Designing a minibinder for a TusE/DsrC/DsvC family sulfur relay protein

The target is a TusE/DsrC/DsvC family sulfur relay protein from a Hyphomicrobiales bacterium.

Target sequence: MHDILHPSQTGQNNEFPNAPVGWTTTEAQEKALAFGIKLGEDHWELVKVLQGCYAEDQNPPVRRLCDALAAVFKPRGGRKYLQQLFPGGPVTQGCAIAGLEPPAGTTNGSVGSVQ

Starting binder sequence: SYYYYDYEKLKERIIDFLYEQIKRTIARIRILQRQLENGGNGEELRRAIRILERIKKILIRAEIAIENA

Co-folded model of the target and the binder:
């Protein structure tokens, strides 16, 4: 057992059922390391939540993504914990790692100031 | 086998070392970027940042390669 997701695996639809076409956990790990983040179980759960949101709406508003993450992570410390997991922003960094286009309102910061 | 477990232990030590080097490289880049914003020696700082960004990429690829070995 090398990790929860076995980063060398391809076609991991049973673990990441909403993953974008061509996305791999190895590429996610590479992007996370570029942010200085070593992916753990809670990081991977955040990735699954974001991928699920995009499966329901290809252009989800930032508020919907923030609300979905807050709902899942509220019992674990909420926004404070999310900032510990992703110091550069859980939506911004999470979408990059999850292989998702950034949502409207995160590309220049000032539009997404409430998120 | 017992030798297989020794290999996995060595592999994890190398991965931990590489991760620490990645973090140190990121921290160094941030320091130089701050100096650049404060009007430091711009050309030399930008060159140093470019070198460190290349080193960061090499370290990341090495970490992933070791993890998949």
């Amino acid at each position: 057992m090398h990790d929860i997701l076995h980063p060398s695996q391809t076609g991991q639809n049973n673990e990441f059922p909403n993953a974008p076409v061509g996305w791999t956990t190895t590429e996610a790990q590479e992007k996370a390391l570029a942010f200085g983040i070593k992916l753990g179980e809670d990081h991977w759960e955040l990735v699954k939540v974001l991928q699920g949101c995009y499966a329901e709406d290809q252009n989800p508003p930032v508020r919907r993504l923030c609300d979905a993450l807050a709902a899942v992570f509220k019992p674990r410390g909420g926004r404070k914990y999310l900032q510990q997991l992703f110091p550069g922003g859980p939506v911004t960094q999470g979408c990059a790692i999850a292989g998702l286009e950034p949502p409207a309102g995160t590309t220049n910061g000032s539009v997404g100031s409430v998120q | 086998s017992y030798y297989y477990y020794d290999y996995e232990k060595l592999k994890e030590r190398i991965i931990d070392f590489l991760y620490e080097q990645i973090k140190r490289t990121i921290a160094r880049i941030r320091i130089l970027q701050r100096q650049l914003e404060n009007g430091g020696n711009g050309e030399e700082l930008r060159r140093a940042i470019r070198i460190l960004e290349r080193i960061k990429k090499i370290l990341i690829r090495a970490e992933i390669a070791i993890e998949n070995a």

All structures and outcomes here come from computation, and no affinity has been measured.

The starting binder is the first template, the running best against which a design is compared. What does the substitution N68Y do in its second helix, where N68 has no lasting contact with the target?

Prediction: The design is expected to be a weaker binder. Y68 rests against target T26, and binder E67 gains a hydrogen bond to target Q29. These added contacts do not explain the decline.

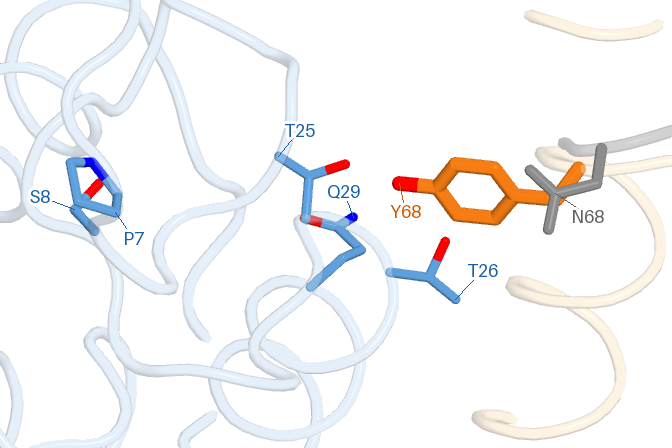
N68Y near target T26 and Q29, with the old side chain gray, the new one orange and target residues blue. These views use one predicted model apiece and draw its polar contacts as dashes; the text follows the consensus of the predictions, so the two can differ.

Binder Y19, in the first helix, lies against target L33, G36 and K38 and hydrogen-bonds to the G36 backbone. Binder I60, in the second, meets target E30, L33 and A34. What follows from Y19R with I60V?

Prediction: The pair is much less likely to bind, by the model, which finds no reliable placement. Arginine may sit poorly beside the positive target K38, although the two substitutions are not separated here.

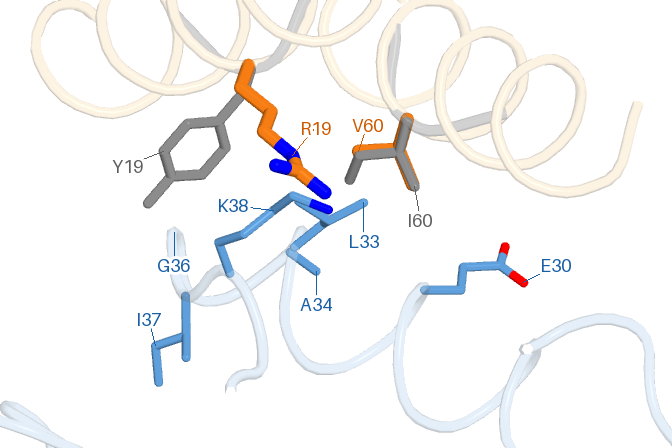
Y19R and I60V overlaid on the template's pose, near target E30, L33, A34, G36 and K38.

Binder I22, in the first helix, touches only target L33. How does I22T fare?

Prediction: It is predicted to diminish binding sharply, leaving no dependable pose. Threonine is smaller and more polar, so it probably covers the hydrophobic leucine poorly.

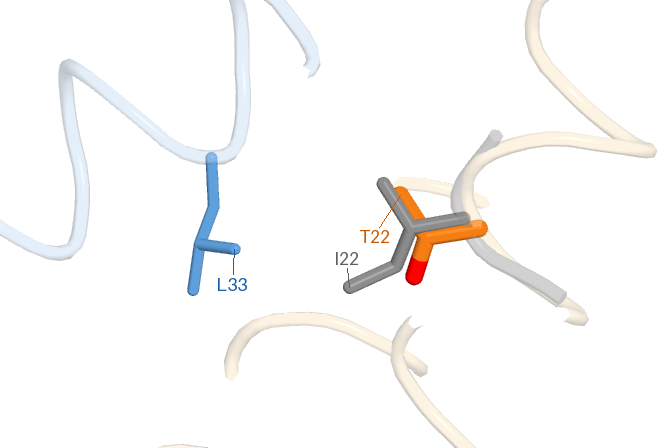
I22T overlaid on the template's pose, beside target L33.

Binder I64, in the second helix, nestles against target Q29 and L33. What is the effect of I64A?

Prediction: The design underperforms badly in silico and cannot be placed with confidence. Alanine favors helices, but its lone methyl group likely leaves a gap beside target L33.

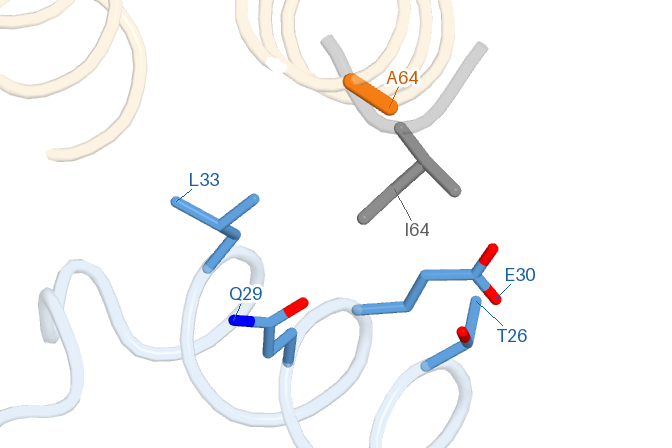
I64A with target T26, Q29, E30 and L33.

Binder Y19 covers target L33, G36 and K38, while binder E67 forms a salt bridge with that same lysine. What happens with Y19L and E67R?

Prediction: Together they are predicted to be strongly deleterious, and no convincing complex emerges. Losing the aromatic ring or reversing the charge near target K38 could each be responsible.

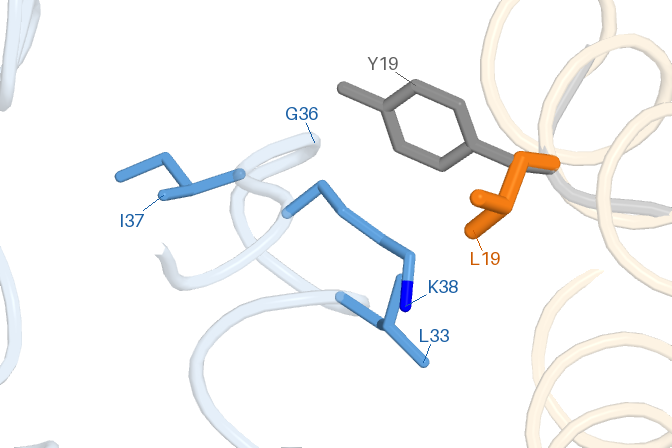
Y19L overlaid on the template's pose, near target L33, G36, I37 and K38.

Binder I15, in the first helix, grazes target K38, the salt-bridge partner of binder E67. How does I15L with E67D compare?

Prediction: This design is expected to be a stronger binder and becomes the template. L15 has no lasting target contact, and the shorter D67 gives up the salt bridge and just brushes target Q29. That bridge appears dispensable, but the contacts neither explain the gain nor show which substitution supplies it.

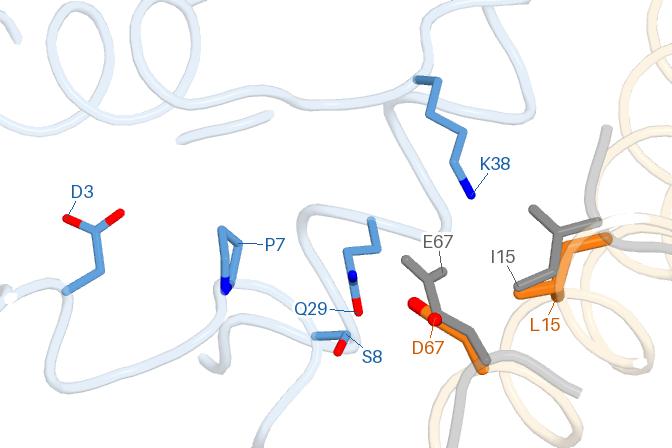
E67D and I15L with nearby target residues, including Q29 and K38.

Binder R30, in the first helix, only skims target F35, whereas binder I60 sits on target E30, L33 and A34. What comes of R30Q with I60V?

Prediction: The combination is predicted to be neutral, and the template stays. Q30 makes no steady contact. V60 keeps target E30 and L33, while binder K56 takes over A34 and hydrogen-bonds to its backbone. Valine thus seems tolerable, which points toward Y19R as the trouble in the earlier pairing.

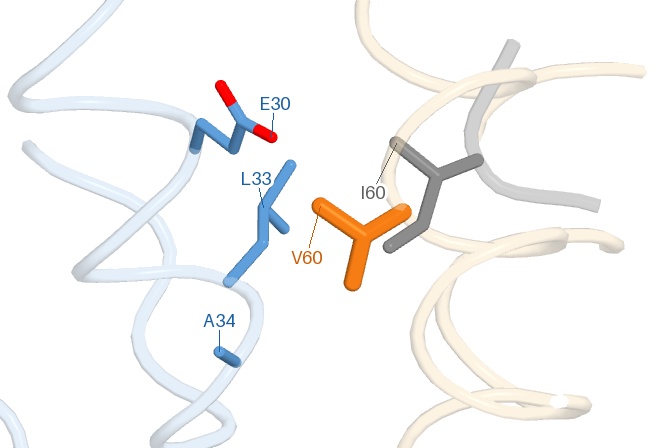
I60V with target E30, L33 and A34.

Binder I22 and I60 both press on target L33, with I60 also reaching E30 and A34. What do I22K and I60F do?

Prediction: They are predicted to diminish binding greatly, with no trustworthy pose. Lysine puts a charge into a hydrophobic contact, and phenylalanine may be too bulky against the target helix. Either could suffice.

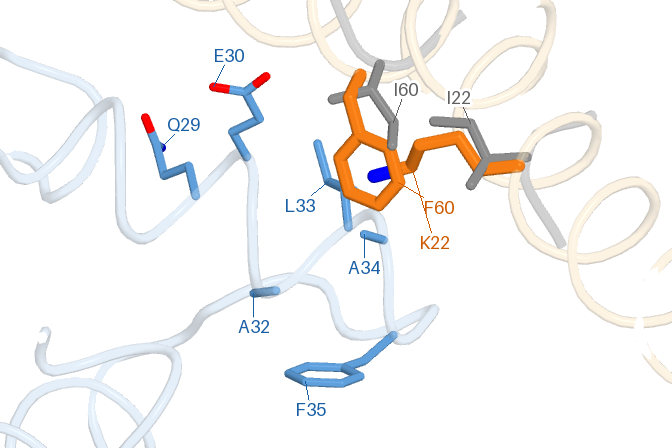
I60F and I22K overlaid on the template's pose, near target E30, L33, A34 and F35.

Binder I26, in the first helix, lightly touches target L33, A34, F35 and G36. Binder I64 now lies against target Q29, E30 and L33. How does I26L with I64Y fare?

Prediction: The design is far less likely to bind, by the model, and its placement is uncertain. Tyrosine may overfill the space that alanine underfilled, though the reshaped side chain at position 26 could contribute.

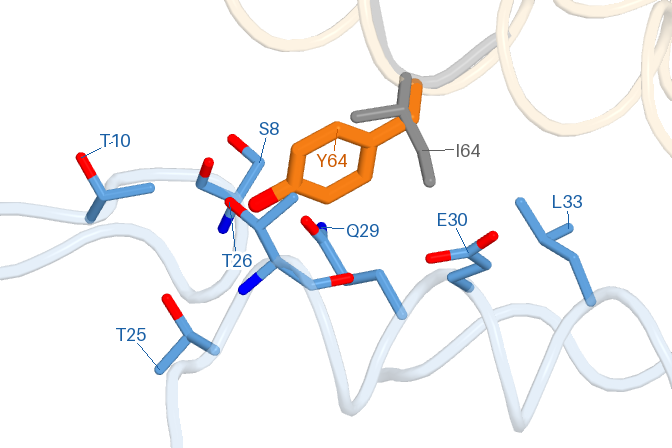
I64Y overlaid on the template's pose, near target T26, Q29, E30 and L33.

Binder Y19 still spans target L33, G36 and K38, with its hydrogen bond to the G36 backbone. What is the effect of Y19F?

Prediction: It is predicted to boost binding and is carried into the template. F19 loses the hydrogen bond but keeps the packing and adds target I37. Without the hydroxyl, the ring may settle more closely against this loop.

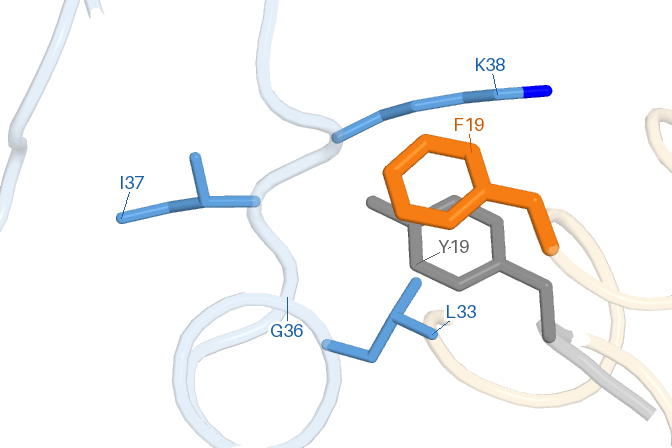
Y19F with target L33, G36, I37 and K38.

Binder F19 covers target L33, G36, I37 and K38. Binder E63, in the second helix, leans on target L33 and forms a salt bridge with K38. What follows from F19M with E63K?

Prediction: Expect a much weaker binder. M19 touches the same residues, and K63 keeps target L33 but loses the salt bridge. Repulsion between binder K63 and target K38 is plausible, as is a poorer fit for flexible methionine than for a flat ring.

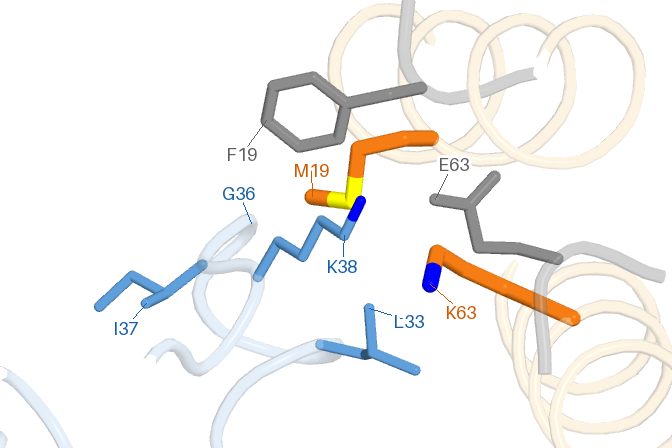
F19M and E63K with target L33, G36, I37 and K38.

Binder E8, in the first helix, has no steady target contact, and binder K56, in the second, grazes target A34. What happens with E8Q and K56R?

Prediction: The design performs about as well as the template in silico and is not kept. Q8 stays off the interface and R56 only grazes target A34, as seems reasonable for conservative changes outside the main contact.

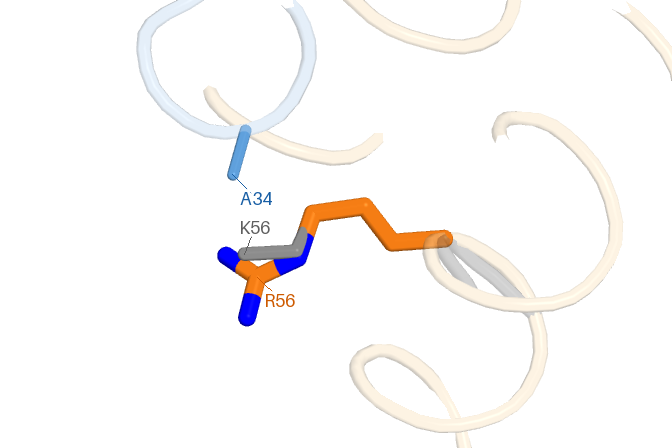
K56R beside target A34, with the old binder overlaid on the new pose.

Binder Y4, early in the first helix, makes no lasting target contact, while binder I60 rests on target E30, L33 and A34. How does Y4R with I60K compare?

Prediction: The pair is predicted to be severely deleterious, and no reliable pose is found. I60K is the likelier cause, since it brings a charge against target L33 and A34, but it is not tested alone.

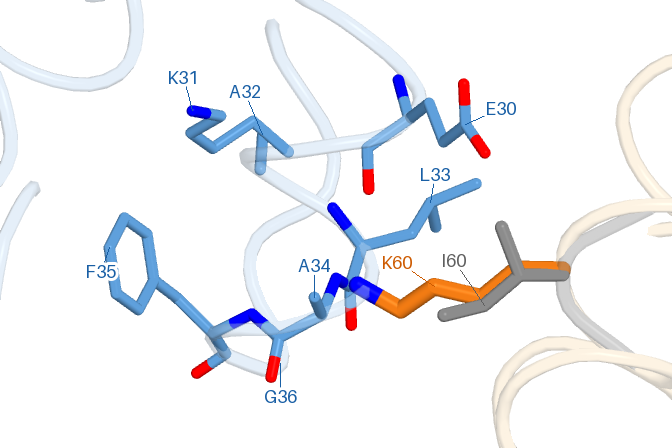
I60K overlaid on the template's pose, near target E30, L33 and A34.

Binder I26 makes only glancing contact with target L33, A34, F35 and G36. What does I26V do?

Prediction: It underperforms in silico. V26 brushes the same residues, so the contacts give no clear reason. The missing methyl group may loosen packing at the interface edge or between the binder's helices.

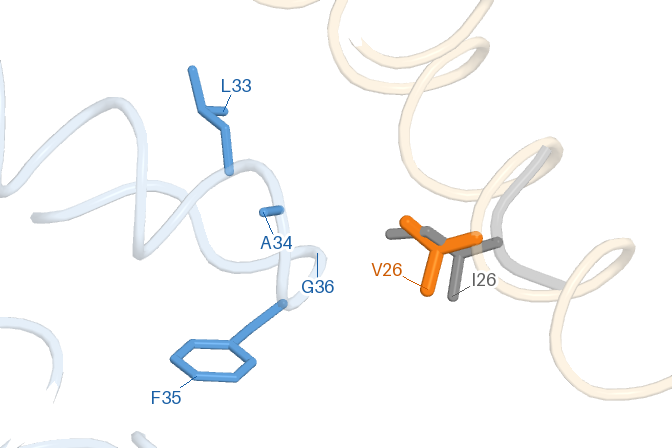
I26V with target L33, A34, F35 and G36.

Binder Y5, in the first helix, has no steady target partner, and binder I64 meets target Q29, E30 and L33. What comes of Y5T with I64F?

Prediction: The design is much less likely to bind, by the model, and yields no credible pose. Y5T cannot be cleared, but the result echoes the design with I64Y and suggests that a ring fits poorly at position 64.

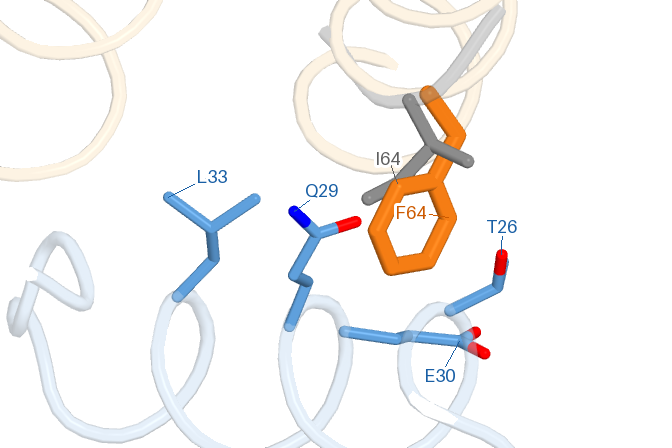
I64F overlaid on the template's pose, near target T26, Q29, E30 and L33.

Binder Y5 remains without a target partner, while binder E63 touches target L33 and pairs with K38. How does Y5E with E63Y fare?

Prediction: The design outperforms the template in silico and replaces it. The pose shifts, E5 makes no steady contact, and Y63 stays on target L33 without the salt bridge. The ring may cover the leucine better, though neither substitution is isolated. Since this bridge can be spared, its loss alone probably does not explain the design with E63K.

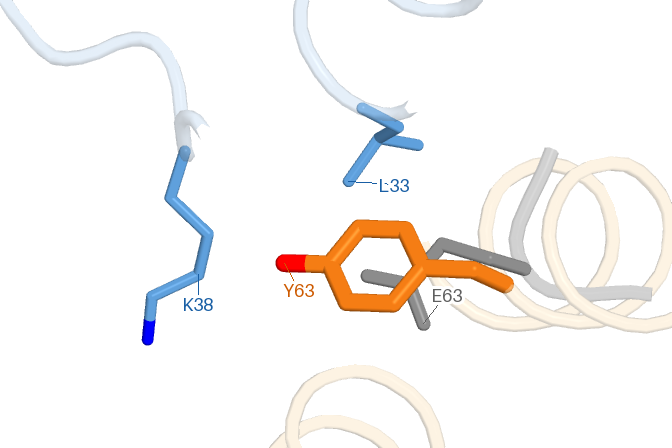
E63Y with target L33 and K38.

This is the best design overall. It carries Y5E, I15L, Y19F, E63Y and E67D, and is expected to be a far stronger binder than the start, with a confidently modelled interface.

Final binder sequence: SYYYEDYEKLKERILDFLFEQIKRTIARIRILQRQLENGGNGEELRRAIRILERIKKILIRAYIAIDNA

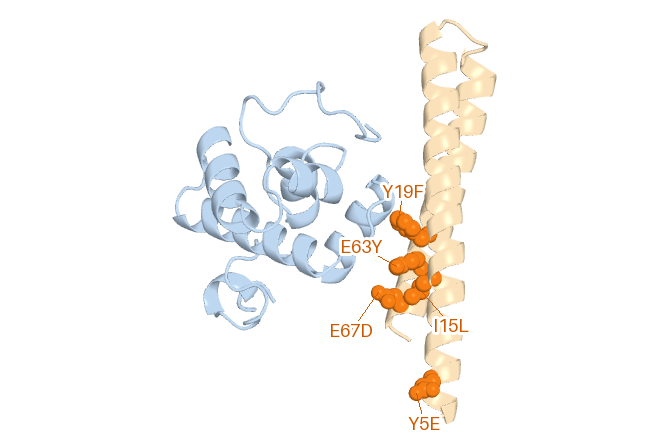
The whole final complex, with the target pale blue, the binder pale orange and side chains that differ from the start as orange spheres.

The predictions favor a hydrophobic cluster around target L33, built from binder F19, I22, I60, Y63 and I64. Position 19 does best with phenylalanine, which also covers the target's G36 to K38 loop, and position 63 accommodates tyrosine. Positions 22, 60 and 64 favor isoleucine, with valine tolerated at 60, and isoleucine also beats valine at the peripheral position 26. Polar contacts flank the cluster in the final model, where binder D16 forms a salt bridge with target K38 and binder D67 hydrogen-bonds to target Q29.

The clearest things to avoid are threonine at binder position 22 and alanine at 64. Rings at 60 or 64 and positive charges at 19, 22, 60, 63 or 67 also look unfavorable, though each was tried only alongside another substitution. Overall, a close fit around target L33 appears to matter more to predicted binding than keeping any one of the starting hydrogen bonds or salt bridges.